The target is an FkbM family methyltransferase from Alphaproteobacteria.

Target sequence: MADYKPRTLVEKALDRLQHLDNRIGHSAARKLGRRYRKRAADDFAAVLQTIGPGDIVFDLGANVGEVTQLFAATGATVHAFEPDPVTFAHLETNVGALPNVVLHAQAVGAERGTVKLMRSKGFMSDFARYSVASTVIFDTARVDPALTVEVEMVSFRDIVELAKGRIALVKMDIEGAELQILDMLADAPDLLARIDTLFVETHQHLRPADTQHILKLREWAASFAQPDINLHWH

Starting nanobody sequence: QVQLQESGGGLVQAGGSLRLSCAASGSDVDEYFMTWYRQAPGKQREWVATMTPSGYVIYASSVEGRFTLSRDNAKNTVYLQMNSLKPEDTAVYYCNLFEDGVSYWGQGTQVTVSS

Every structure and binding outcome here comes from computation rather than measurement.

## Design 1

Problem: In the starting nanobody, our first working design, V102 in CDR3 rests against target V132. Does V102→T tend to improve or spoil predicted binding?

Solution: It seems to do neither, so valine stays. Threonine holds no steady contact, which suggests that this small hydrophobic contact contributes little.

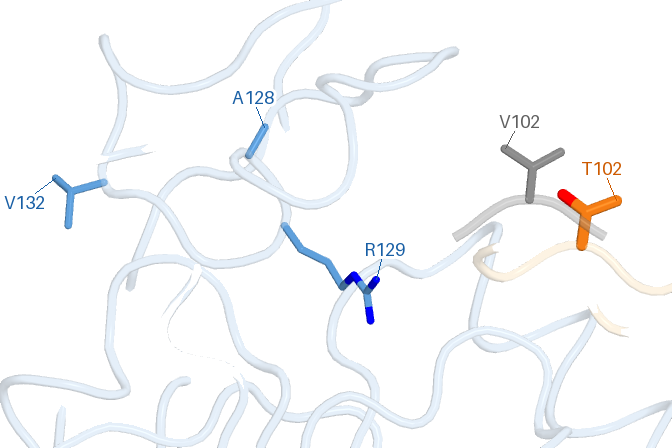
V102→T near target A128, R129 and V132, with the old side chain gray, the new one orange and target residues blue. Here and below, any dashes link polar atoms that lie close in one sampled model; the discussion ignores those that don't recur across predictions.

## Design 2

Problem: S54 in CDR2 hydrogen-bonds to target D42. If S54→D were the only change, would predicted binding remain the same?

Solution: No, it is expected to decrease, and serine stays. The model finds no reliable bound arrangement, probably because the new carboxylate repels target D42.

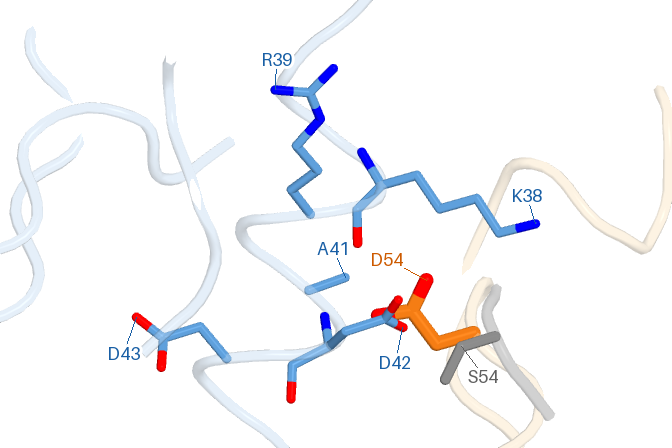
S54→D laid onto the earlier pose, near target K38, D42 and D43.

## Design 3

Problem: In CDR2, S54 bonds to target D42 and I58 lies against target L48. Is S54→G + I58→L harmful or helpful to the modelled complex?

Solution: Helpful, and both enter the working design. Binder G54 hydrogen-bonds to target D42 through the backbone, binder L58 only grazes the target, and binder D30 gains a salt bridge to target K38. Glycine may let the loop settle differently, but neither substitution can take the credit alone.

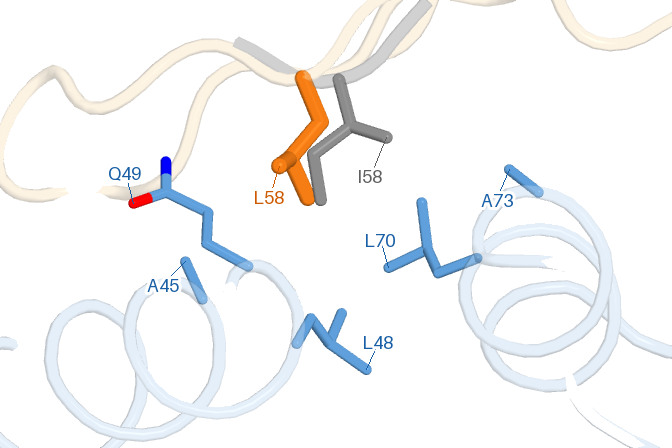
I58→L among target A45, L48, Q49 and L70.

## Design 4

Problem: In CDR2, Y56 leans on target D42 and A45, while L58 brushes target A45, L48, Q49 and L70. Can you tell whether Y56→K + L58→F improves or spoils predicted binding?

Solution: It spoils it badly and is dropped. No trustworthy complex emerges. The phenyl ring may crowd the target's helices, or lysine may fit poorly despite the nearby acid.

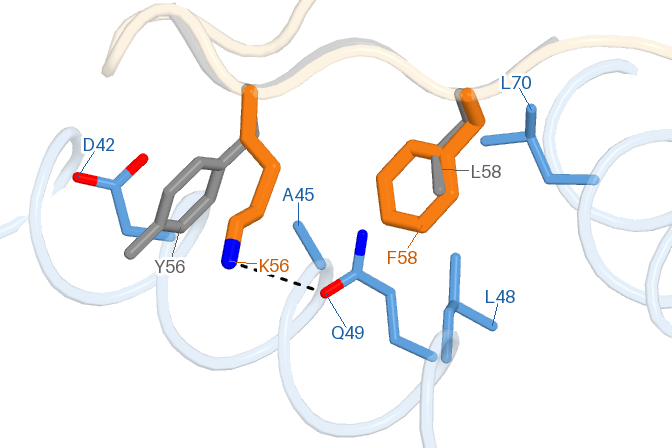
Y56→K + L58→F beside target D42, A45, L48 and Q49.

## Design 5

Problem: In CDR2, T50 contacts target L70, and Y56 contacts target D42 and A45. With T50→E + Y56→F, would predicted binding stay the same?

Solution: No, it is expected to fall sharply, and neither is kept. The binder has no dependable placement. Burying a charge against leucine is a plausible cause, though losing the tyrosine hydroxyl may also matter.

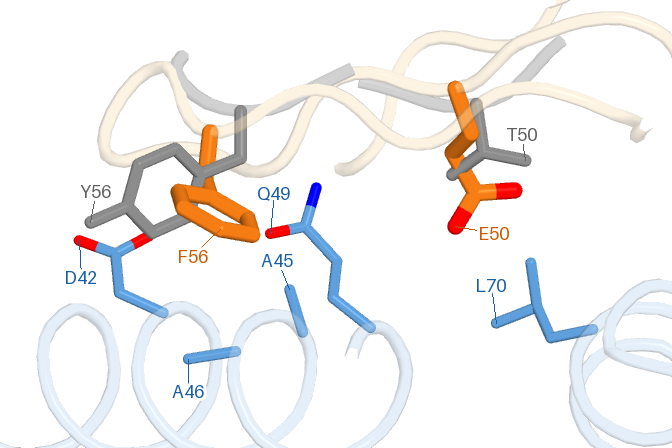
T50→E + Y56→F with target D42, A45 and L70.

## Design 6

Problem: G101 in CDR3 lightly touches target N63. Is G101→S harmful or helpful to the predicted complex?

Solution: Neither; it is roughly neutral, and the working design stands. Serine meets target V132, apparently for little benefit.

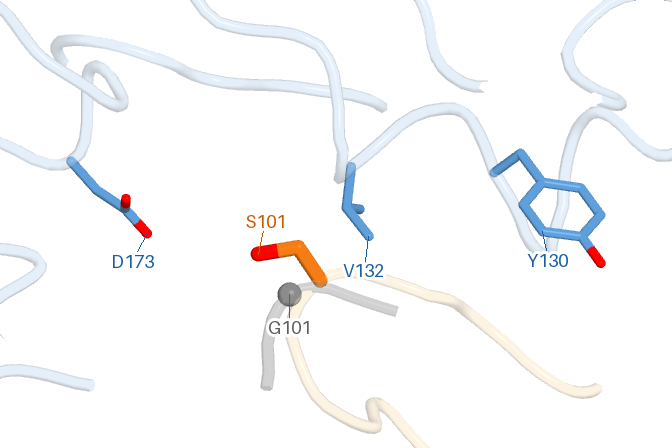
G101→S near target Y130, V132 and D173.

## Design 7

Problem: T52 in CDR2 hydrogen-bonds to target D42, and D100 in CDR3 skims target R37 and H234. Does T52→I + D100→S tend to improve or spoil predicted binding?

Solution: It spoils it severely and is discarded. No convincing bound structure remains. Isoleucine lacks the hydroxyl that bonds to target D42, a likely cause, although the pair does not isolate it.

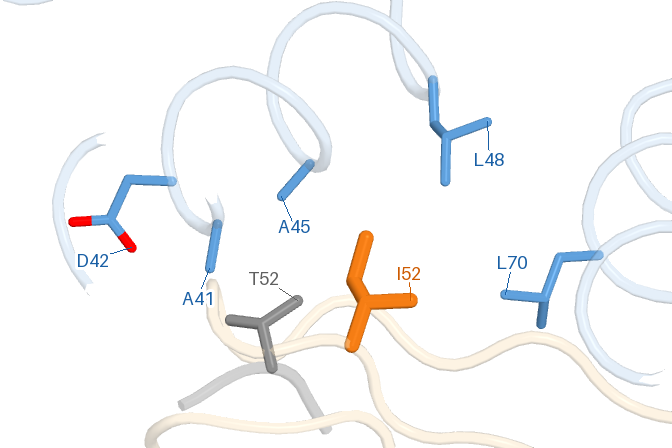
T52→I beside target A41, D42 and A45.

## Design 8

Problem: G54 in CDR2 has a backbone hydrogen bond to target D42, and S103 in CDR3 hydrogen-bonds to target E66. Would G54→S + S103→E leave predicted binding unchanged?

Solution: No, it is expected to drop steeply, and both are set aside. The model cannot place the binder reliably. Since the starting design tolerates S54, the likelier cause is repulsion between binder E103 and target E66.

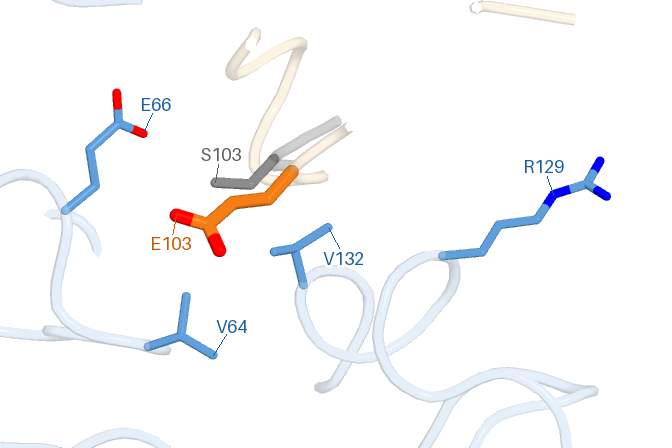
S103→E near target V64, E66 and R129.

## Design 9

Problem: The ring of Y56 in CDR2 lies against target D42 and A45. Is Y56→S harmful or helpful to the modelled complex?

Solution: Very helpful, and it joins the working design. Serine makes both backbone and side-chain hydrogen bonds with target D42. Binder G54 loses its bond to that acid, while binder T52 and L58 settle against target A41 and A45, respectively. A small hydroxyl side chain probably lets the loop approach the helix while satisfying the carboxylate.

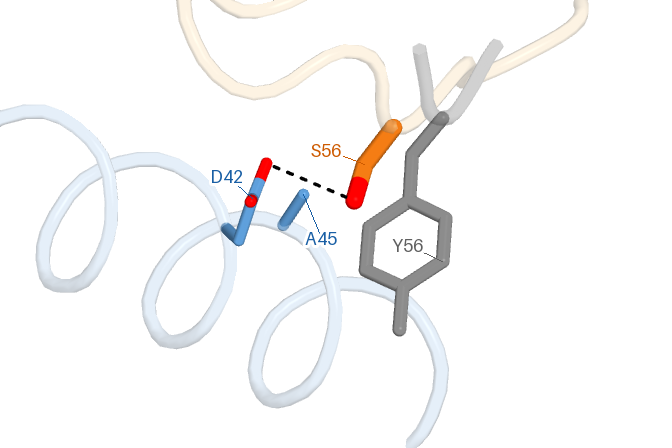
Y56→S beside target D42 and A45.

## Design 10

Problem: In CDR3, G101 grazes target N63 and V132, and V102 rests on target R129 and V132. Would you expect G101→S + V102→S to improve or spoil binding?

Solution: It is predicted to do neither and is not adopted. Binder S101 meets target V132 as binder S102 loosens its contacts. Elsewhere, binder L58 gains target L70, binder Y37 loses a hydrogen bond to target E66, and binder P53 leaves target K38. These shifts may cancel out.

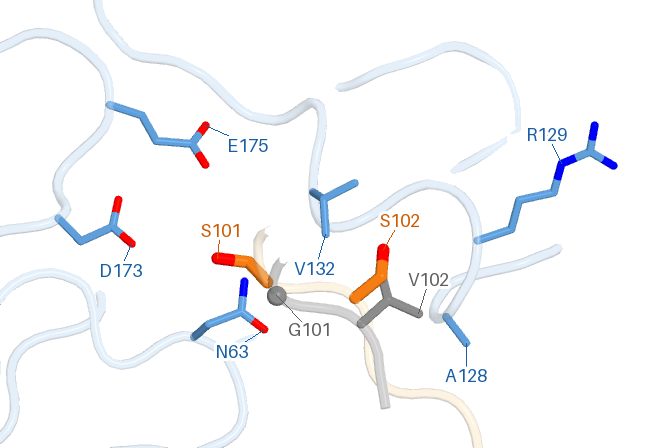
G101→S + V102→S near target N63, R129 and V132.

## Design 11

Problem: E31 in CDR1 forms a salt bridge with target K38. If E31→P were the only difference, would predicted binding hold steady?

Solution: No, it is expected to decrease greatly, so glutamate stays. No credible complex is found. Proline removes the charge and restricts the backbone, and either effect could be responsible.

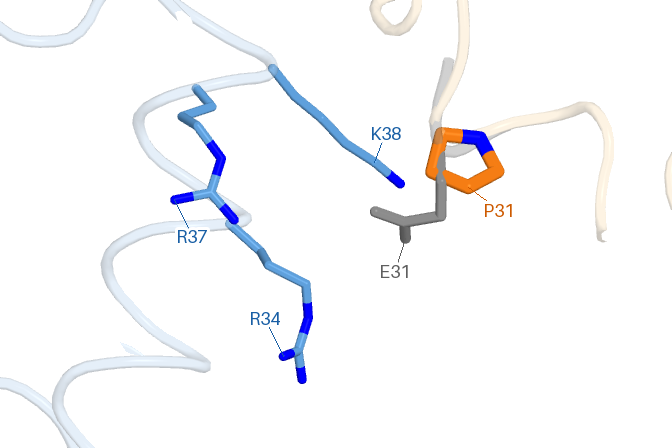
E31→P facing target R34, R37 and K38.

## Design 12

Problem: In CDR2, G54 brushes target K38 and D42, and L58 sits against target A45 and Q49. Does G54→Q + L58→Y improve or spoil predicted binding?

Solution: It spoils it heavily and is left behind. The binder's placement becomes uncertain. Both substitutions add bulk where the loop probably has little room.

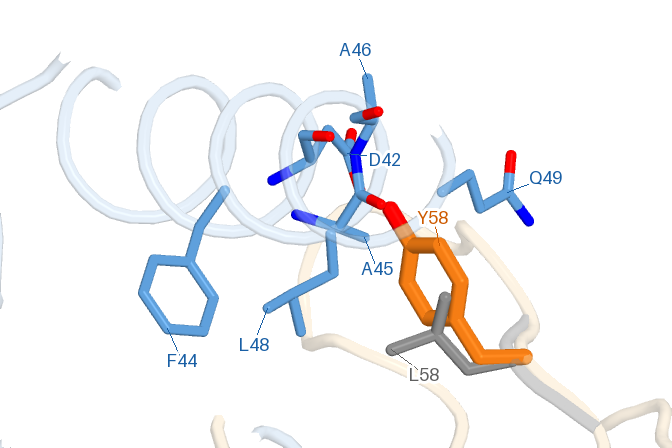
L58→Y laid onto the earlier pose, near target A45, L48 and Q49.

## Design 13

Problem: G54 in CDR2 makes only faint contact with target K38 and D42. Is G54→R harmful or helpful to the predicted complex?

Solution: Very harmful, so glycine stays. Although arginine could in principle pair with target D42, no reliable arrangement appears. Its bulk, repulsion from target K38 or lost backbone freedom may explain this.

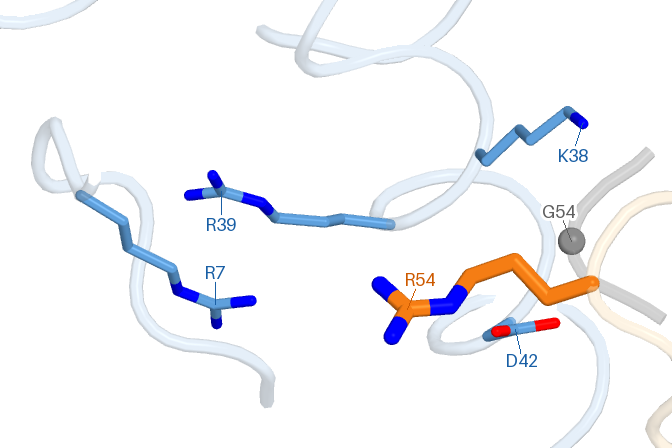
G54→R among target R7, K38, R39 and D42.

## Design 14

Problem: E31 in CDR1 pairs with target K38, and S56 in CDR2 hydrogen-bonds to target D42. Does E31→D + S56→A tend to improve or spoil predicted binding?

Solution: It tends to spoil it, and the working design stands. Aspartate keeps the salt bridge, but alanine only skims target D42 and A45. Binder G54 regains its backbone bond to target D42, and binder Y37 loses its bond to target E66. The missing serine hydroxyl is the likelier cause.

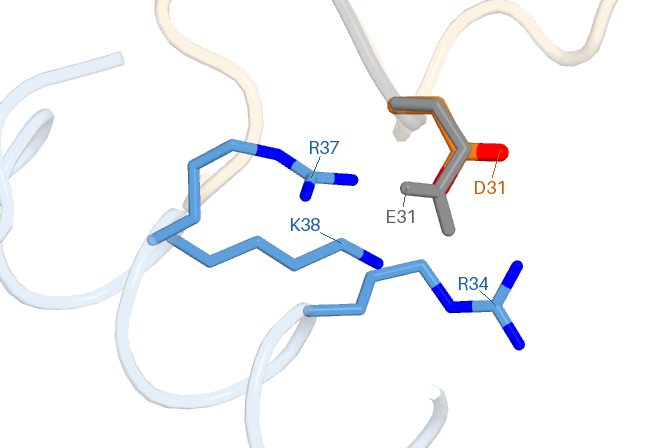
E31→D facing target R34, R37 and K38.

## Design 15

Problem: In CDR3, D100 now hydrogen-bonds to target H234, and G101 grazes target N63 and V132. With D100→S + G101→S, would predicted binding remain the same?

Solution: No, it is expected to increase, and both are kept. Binder S100 lightly touches target D173, E201 and H234, while binder S101 has no steady partner. Binder F98 gains target V67, but binder Y37 and P53 lose their contacts with target E66 and K38, respectively. The contacts do not clearly explain the gain. Removing a negative charge near the target's acids may help, though D100→S is never tested alone.

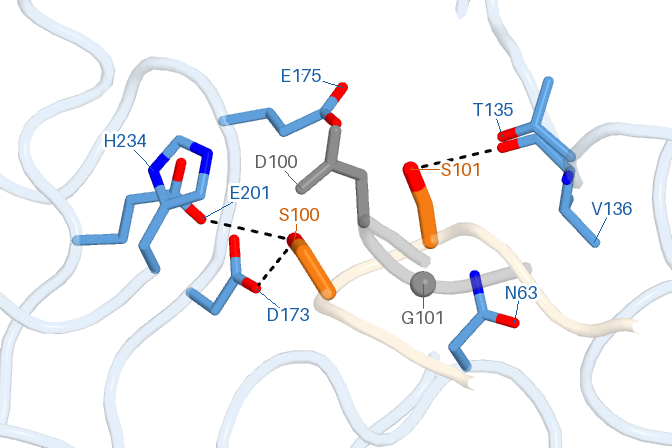
D100→S + G101→S near target D173, E201 and H234, with the old binder laid onto the new pose.

## What this target wants

The best design carries S54→G + Y56→S + I58→L + D100→S + G101→S and is predicted to bind far better than the start.

Final sequence: QVQLQESGGGLVQAGGSLRLSCAASGSDVDEYFMTWYRQAPGKQREWVATMTPGGSVLYASSVEGRFTLSRDNAKNTVYLQMNSLKPEDTAVYYCNLFESSVSYWGQGTQVTVSS

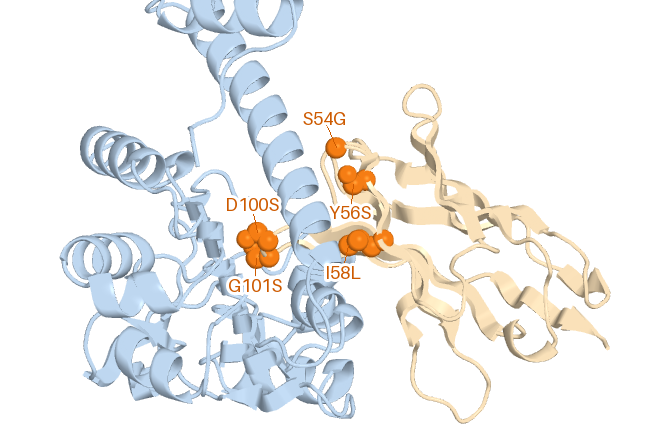
The final complex, with the target pale blue, the binder pale orange and side chains that differ from the start as orange spheres.

The predictions favor a compact CDR2 against the helix bearing target D42. Small hydroxyl side chains at binder T52 and S56 bond to that acid, with S56 giving the clearest gain. Glycine suits binder position 54, and leucine at 58 fits against target A45 and Q49.

Around this core, the favored design pairs acidic binder D30 and E31 with target K38, and the hydroxyl of binder S103 with target E66. Binder F33 covers target A41 and W233, while binder Y37, W47, T50 and F98 supply mostly aromatic packing along the target helix from E66 to A73. Binder positions 100 to 102 tolerate small polar residues.

The predictions disfavor aspartate or arginine at binder position 54 and proline at 31. Less certainly, because the evidence comes from paired substitutions, they also disfavor glutamate at binder positions 50 and 103, aromatic rings at 58, and losing the hydroxyl at 52 or 56.